# Design review: a minibinder against an Apea-like HEPN protein

The starting design is a 77-residue helical minibinder directed at an Apea-like HEPN domain-containing protein from Enterobacteriaceae. All structures and binding effects described here come from computation, not experiment.

Target sequence: MSEQDVGPARTPVEPLDAFVEPDFIALLCGIDPKSVMNFFFYFSRFEHALKIKNYKKLDRTRRYIVGADWNAFVSALNIPYPSGSDKIDEAVSFICTNPVKRQKENLTWEDAVPITQASFNYALLEVPKIRNNLFHGGKYKRPDKVRDTQLLNYSVVLIKACLHGDASLYREFLNTGK

Starting binder: SEEKLMQEFIKEVARLLKETEAKAKAAGENPTGRDIAERMYDNTDNPVAKSFLSSLIHDADDPGDILATIRFVASFS

Folding the sequences together gives this model.
Amino acid sequence: MSEQDVGPARTPVEPLDAFVEPDFIALLCGIDPKSVMNFFFYFSRFEHALKIKNYKKLDRTRRYIVGADWNAFVSALNIPYPSGSDKIDEAVSFICTNPVKRQKENLTWEDAVPITQASFNYALLEVPKIRNNLFHGGKYKRPDKVRDTQLLNYSVVLIKACLHGDASLYREFLNTGK
Amino acid sequence: SEEKLMQEFIKEVARLLKETEAKAKAAGENPTGRDIAERMYDNTDNPVAKSFLSSLIHDADDPGDILATIRFVASFS
């Protein structure tokens, strides 16, 4: 008995025209849109720079890049806490004491990370979690718009700190990629 | 400047979205948000746009959230 392939990949169950999309601004739950846009720009450009610098994740086949390897990058960092910059230290402290909670499949929330483990590296590893929660806009509740805006703004501070400390990485961050 | 690079990113995302949706409509297709992001990825050489779209393709769970996020960025154009 031969395999019967009756057609190509199916169109969506619900056509684009009929889909009632959530208003993304409303899904932000009061988070400042300019802070969100600024975060998307810095995060995306930083991830590109990381991939160029070979901090990249591969898929299971080890053939395709599926993202930046934040753990590998963070493991190579040597930015201390306290850093000598009040601005950087404020960002680290805020992110470490206000971790993004993920709702588990049983609808409970993850516990917060203890402050005694605060470090630049620990705070920086929260940044991709902050990004992922924005991608899940309508599926997760965000109870504090001021705190969430600050998480985005402080994440950009940490990215800028990494760039300031690494001229080669910063060059790739600024590179237009002709 | 970083401001100029941000505006270039926004403009590229907006251009790709408009072109991709127009082509799908002309072809009578109803692509998902993930399909739209994949097509946009394939049709740009802008590395920031590629990184942004790759993140959506691989890390977002819901095709509706993908399209909403793309439209949000494009709205700054």

Binder helix 1 lies along target Met37, Phe41 and Tyr42. Helix 3 runs from target Ser44 and Arg45 toward Arg131 and Phe135, and the following loop meets target His136. Helix 4 covers a hydrophobic patch around target Phe24 and Phe40.

Each round mutates the reference, meaning the best binder so far, and is compared with it.

## 1. Asp59Thr and Ala60Trp

Binder Asp59 forms a salt bridge with target Arg131, and both it and Ala60 touch target Phe135. In this variant, predicted binding is about as strong as in the reference, which stays. Thr59 hydrogen-bonds to target Arg131, Trp60 lies against that arginine and Phe135, and binder Leu56 loses its packing. These changes may offset one another.

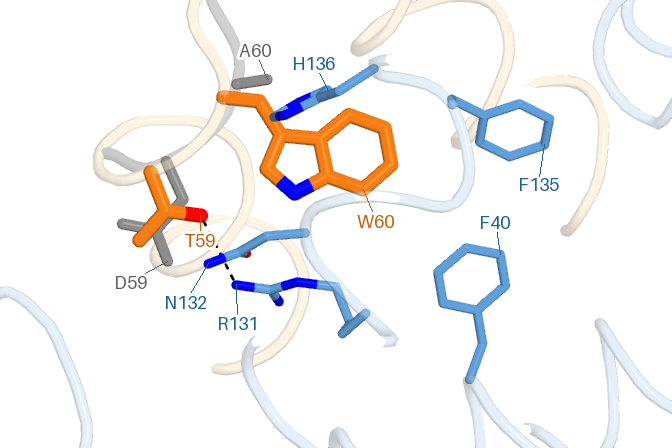
Asp59Thr and Ala60Trp near target Arg131 and Phe135, with old side chains gray, new ones orange and target residues blue. Throughout, dashed lines are the polar contacts of just the one model drawn; some don't hold up in repeat predictions, and the text doesn't count them.

## 2. Gly64Trp

Binder Gly64, in helix 4, only grazes target Phe19. The takeaway is that predicted binding holds steady, so the glycine stays. Trp64 reaches target Val20 and Pro22, but covering this loop apparently adds little.

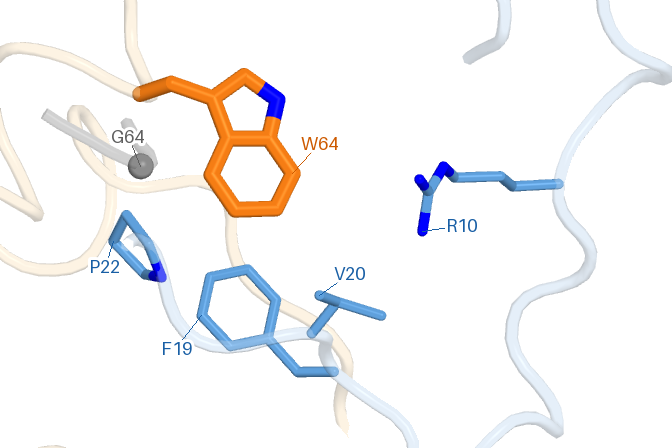
Gly64Trp beside target Phe19, Val20 and Pro22.

## 3. Asp61Pro and Asp65Ile

Binder Asp61 hydrogen-bonds to target His136 from the loop, while Asp65 in helix 4 merely brushes the region around target Phe135. The pair is predicted to favor binding and enters the reference.

Pro61 rests on target Phe135 and His136, and Ile65 on target Phe24 and Phe135. Nonpolar side chains probably suit this aromatic surface better than carboxylates, which are costly to shield from water. Neither mutation can be credited alone.

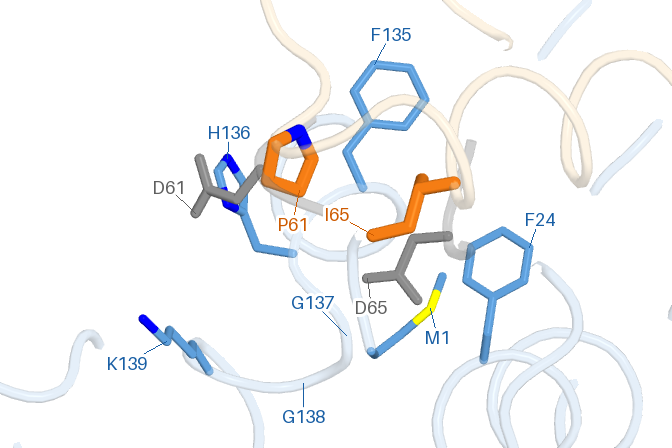
Asp61Pro and Asp65Ile with target Phe24, Phe135 and His136.

## 4. Glu2Phe

Binder Glu2, in helix 1, hydrogen-bonds to target Tyr42 and Tyr170. The computed verdict is a large loss, and the mutation is dropped. Phe2 contacts target Phe41, Tyr42 and Phe173, but ring packing apparently cannot replace a carboxylate's bonds to the tyrosines.

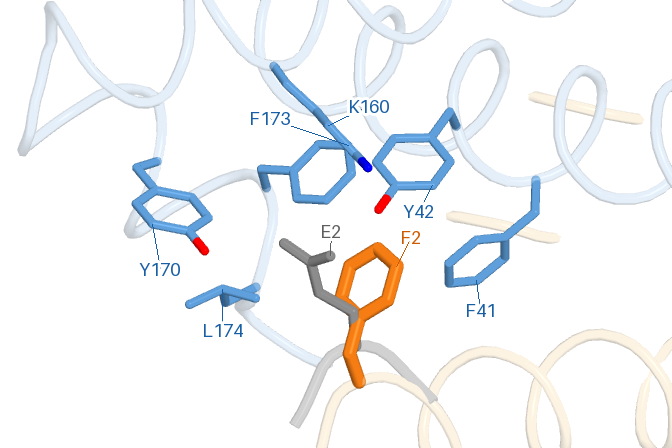
Glu2Phe among target Tyr42, Tyr170 and Phe173.

## 5. Met6Val and Ile10Tyr

In helix 1, binder Met6 touches target Asn38 and Phe41, and Ile10 touches target Met37. Predicted affinity falls sharply, so the reference stands. The variant cannot be placed reliably, leaving no contacts to explain the result. Valine's shorter reach or tyrosine's bulk could be responsible.

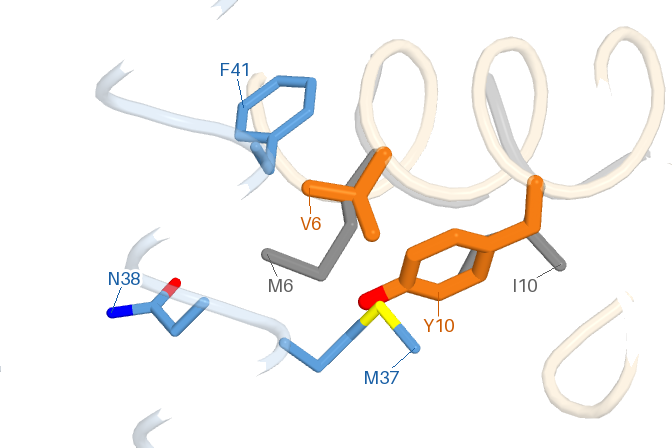
Met6Val and Ile10Tyr with target Met37, Asn38 and Phe41.

## 6. Leu56Phe

Binder Leu56, in helix 3, sits against target Phe135. In the Leu56Phe variant, modelled binding is weaker than in the reference, so leucine stays. Phe56 keeps the same partner, while binder Phe76 loses target Pro33 and other contacts form. The larger ring may disturb the fit, though the contacts give no clear cause.

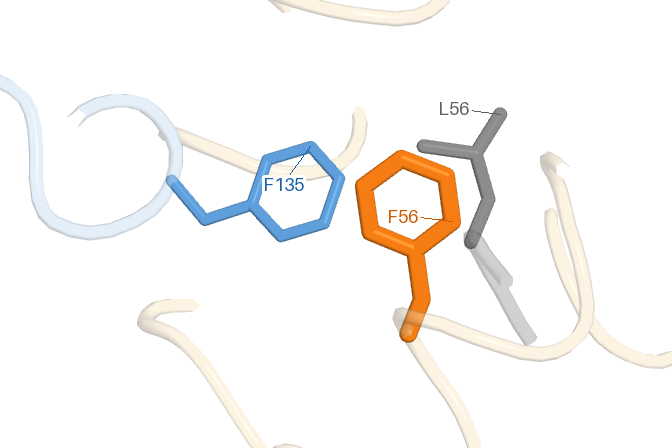
Leu56Phe beside target Phe135.

## 7. His58Trp and Ile65Leu

Binder His58, in helix 3, touches target Val66, and binder Ile65 spans target Phe24 and Phe135. Here predicted binding deteriorates, and neither mutation is kept. Trp58 retains its partner, but Leu65 exchanges target Phe24 for His136, and binder Pro61 leaves target Phe135. Isoleucine's shape may fit better, although the tryptophan could also be at fault.

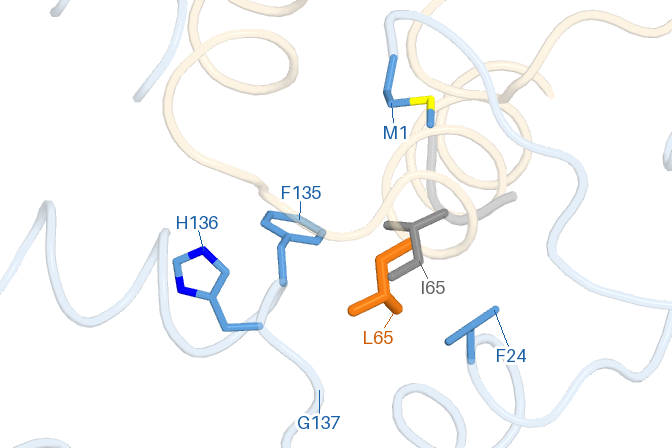
Ile65Leu near target Phe24, Phe135 and His136.

## 8. Leu5Lys and Phe72Val

Binder Leu5, in helix 1, contacts target Phe41, Arg45 and Leu174. Phe72, in helix 4, nestles among target Pro33, Val36, Met37 and Phe40. The pair is computed to be strongly unfavorable and is discarded. No dependable binding arrangement emerges. Adding charge beside an arginine and shrinking a hydrophobic anchor are both plausible causes.

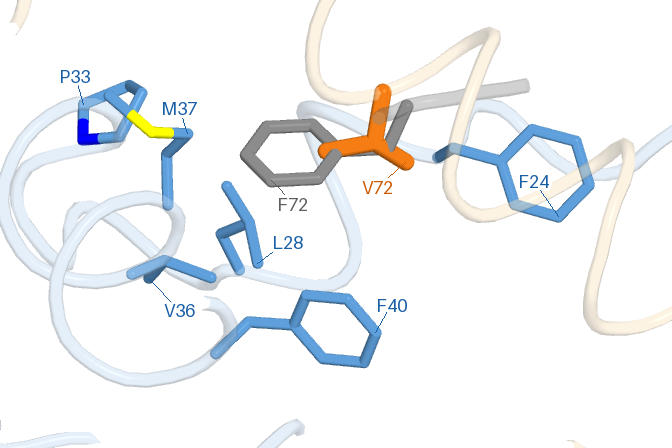
Phe72Val with target Pro33, Val36, Met37 and Phe40.

## 9. Phe9Leu and Val73Trp

Binder Phe9 in helix 1 and Val73 in helix 4 share target Met37, and Phe9 also meets target Phe41. The predicted verdict is a heavy loss, leaving the reference unchanged.

Leu9 hardly reaches the target, while Trp73 extends across target Met37, Phe40 and Phe41. The binder shifts, and its Leu5, Met6 and Pro47 lose contacts. Moving aromatic bulk between helices seems to unseat it.

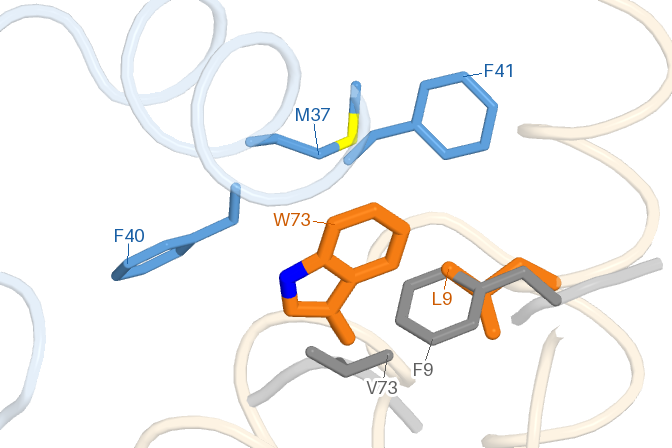
Phe9Leu and Val73Trp around target Met37, Phe40 and Phe41.

## 10. Ser55Gly and His58Glu

In helix 3, binder Ser55 hydrogen-bonds to target Arg131, and His58 leans on target Val66. Predicted affinity rises, and both mutations join the reference.

Gly55 makes little contact, and the binder repositions. Its Glu58 and Ser54 now meet target Ile65, although its Ser51 loses a hydrogen bond to the backbone of target Ser44. Smaller side chains may let the helix settle against the target loop, but their separate effects are unknown.

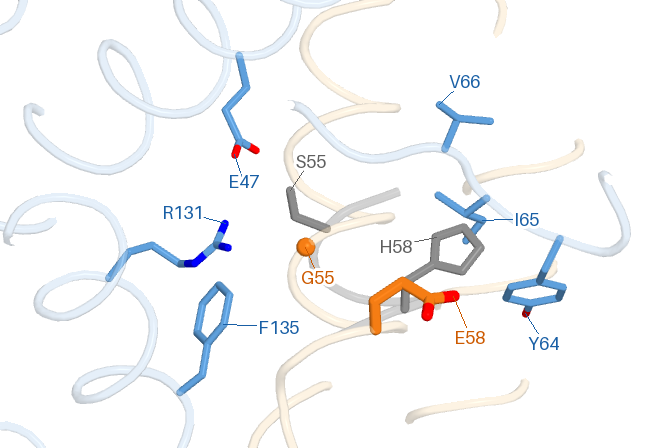
Ser55Gly and His58Glu near target Ile65, Val66 and Arg131.

## 11. Leu56Glu

Binder Leu56 still rests on target Phe135. With glutamate there, binding is expected to be far weaker than in the reference, which stands. Glu56 forms a salt bridge with target Arg131, but the binder moves, and its Ala60 and Pro61 lose their packing against target Phe135 and His136. The charge pair apparently cannot repay the lost nonpolar contact.

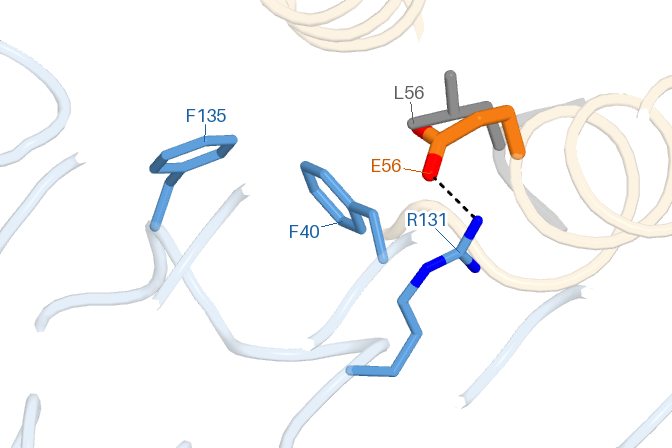
Leu56Glu with target Phe40, Arg131 and Phe135.

## 12. Met6Tyr and Tyr41Phe

Binder Met6 contacts target Phe41, while binder Tyr41, in helix 2, contacts target Ile65. The upshot is that predicted binding deteriorates badly, and both mutations are dropped. The modelled complex is too uncertain to show why. As in round 5, replacing Met6 accompanies a large loss, hinting that its flexible side chain matters, but neither round isolates it.

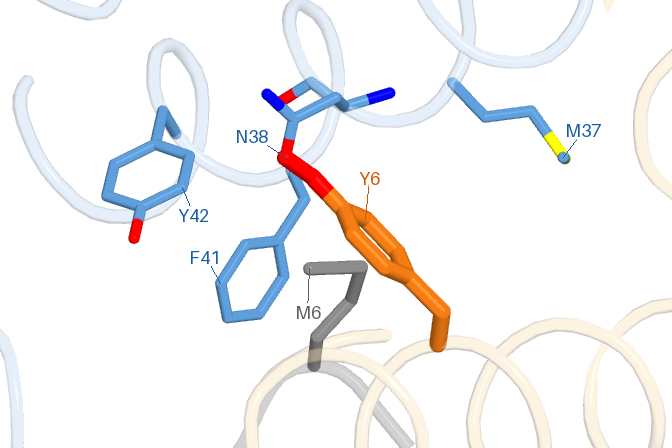
Met6Tyr near target Met37, Asn38 and Phe41.

## 13. Val48Thr

Binder Val48, in helix 3, lies against target Ser44 and Arg45. Val48Thr is predicted to be favorable and is carried forward.

Thr48 keeps those contacts, adds target Phe41 and hydrogen-bonds to target Arg45. Binder Ser51 regains its bond to the backbone of target Ser44 while giving up target Lys51. Threonine likely helps by preserving valine's branched shape while offering the arginine a hydroxyl.

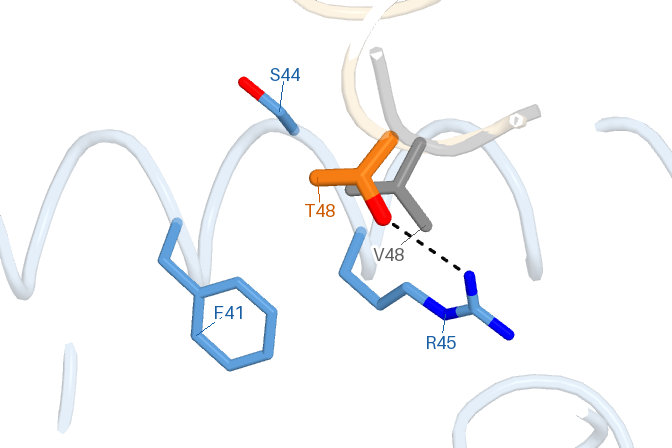
Val48Thr beside target Phe41, Ser44 and Arg45.

## 14. Asp59Phe

Binder Asp59 pairs with target Arg131 and has a backbone hydrogen bond to target His136. The computed verdict is neutral, so aspartate stays. Phe59 preserves the backbone bond and lies against target Arg131 and Asn132. Together with round 1, this suggests the salt bridge is replaceable.

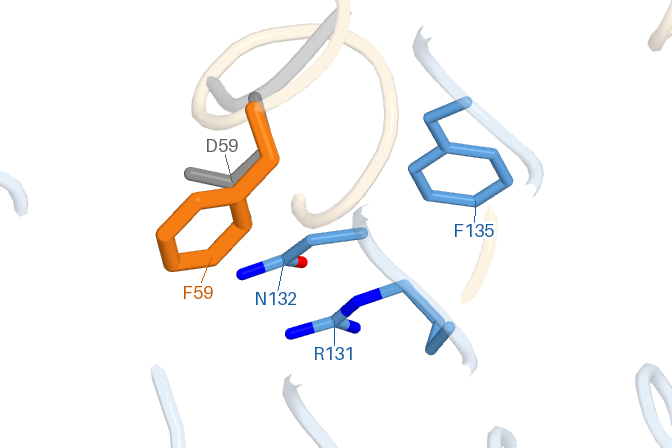
Asp59Phe with target Arg131, Asn132 and Phe135.

## 15. Pro61Asp and Thr69Trp

Binder Pro61 touches target His136, and Thr69 in helix 4 touches target Phe24 and Phe40. Predicted affinity is essentially flat, and the reference stays.

Asp61 makes only glancing contact. Trp69 reaches target Leu27, Leu28, Val36, Phe40, Leu134 and Phe135, and hydrogen-bonds to the Leu134 backbone. A gain from tryptophan might be cancelled by losing proline, or both effects may be small.

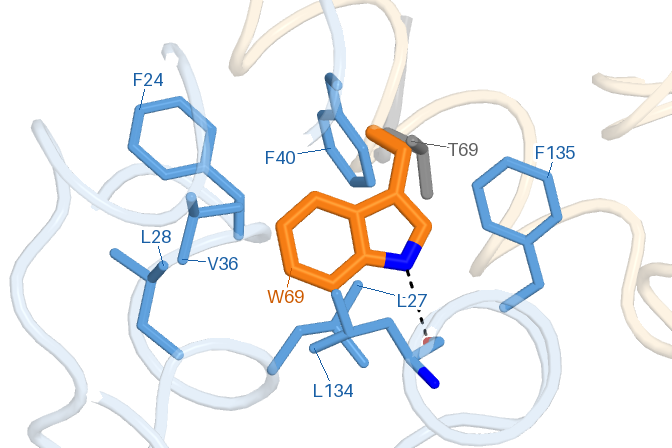
Thr69Trp among target Leu27, Phe40, Leu134 and Phe135.

## 16. Val73Leu

Binder Val73 contacts target Met37. In the Val73Leu variant, modelled binding roughly matches the reference, which is retained. Leu73 keeps that contact, while binder Met6 replaces Phe9 against the same methionine. The site appears to accommodate a modest increase in size.

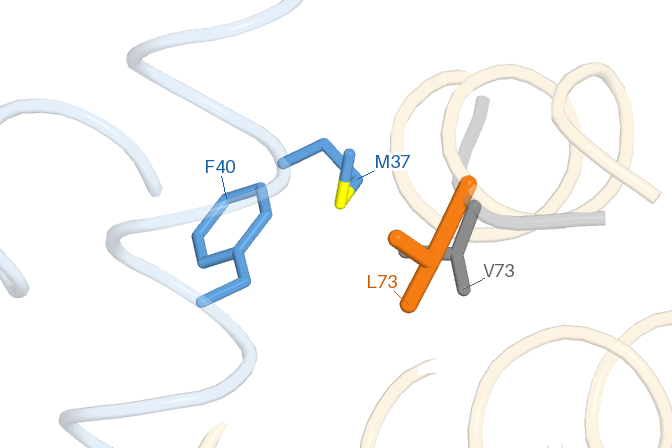
Val73Leu beside target Met37 and Phe40.

## What this target wants

The best design is the reference from round 13, carrying Val48Thr, Ser55Gly, His58Glu, Asp61Pro and Asp65Ile. It is predicted to bind far better than the start, with a confidently modelled interface.

Final binder: SEEKLMQEFIKEVARLLKETEAKAKAAGENPTGRDIAERMYDNTDNPTAKSFLSGLIEDAPDPGIILATIRFVASFS

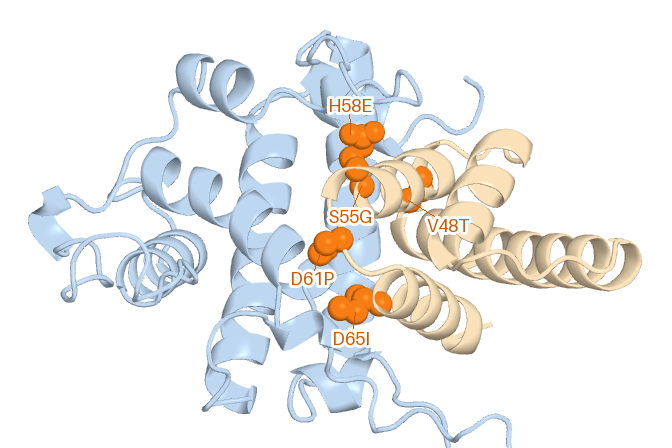
The final complex, with the target pale blue, the binder pale orange and side chains that differ from the start as orange spheres.

The predictions favor a closely fitted hydrophobic face, with binder Leu5, Met6, Phe9, Ile10 and Phe72 covering the target helix around Met37, Phe40 and Phe41, although the evidence comes from paired mutations. Single mutations support a carboxylate at binder position 2, threonine's small hydroxyl-bearing side chain at 48 and leucine at 56. Binder Gly55 with Glu58, and Pro61 with Ile65, are favored as pairs, though binder Ile65 shows no clear target contact in the final model.

Binder positions 59 and 64 accept aromatic residues without predicted benefit, and 73 accepts valine or leucine. The predictions argue against a ring or negative charge at 56, against shrinking the aromatic anchors, and against trading Glu2's hydrogen bonds for hydrophobic bulk.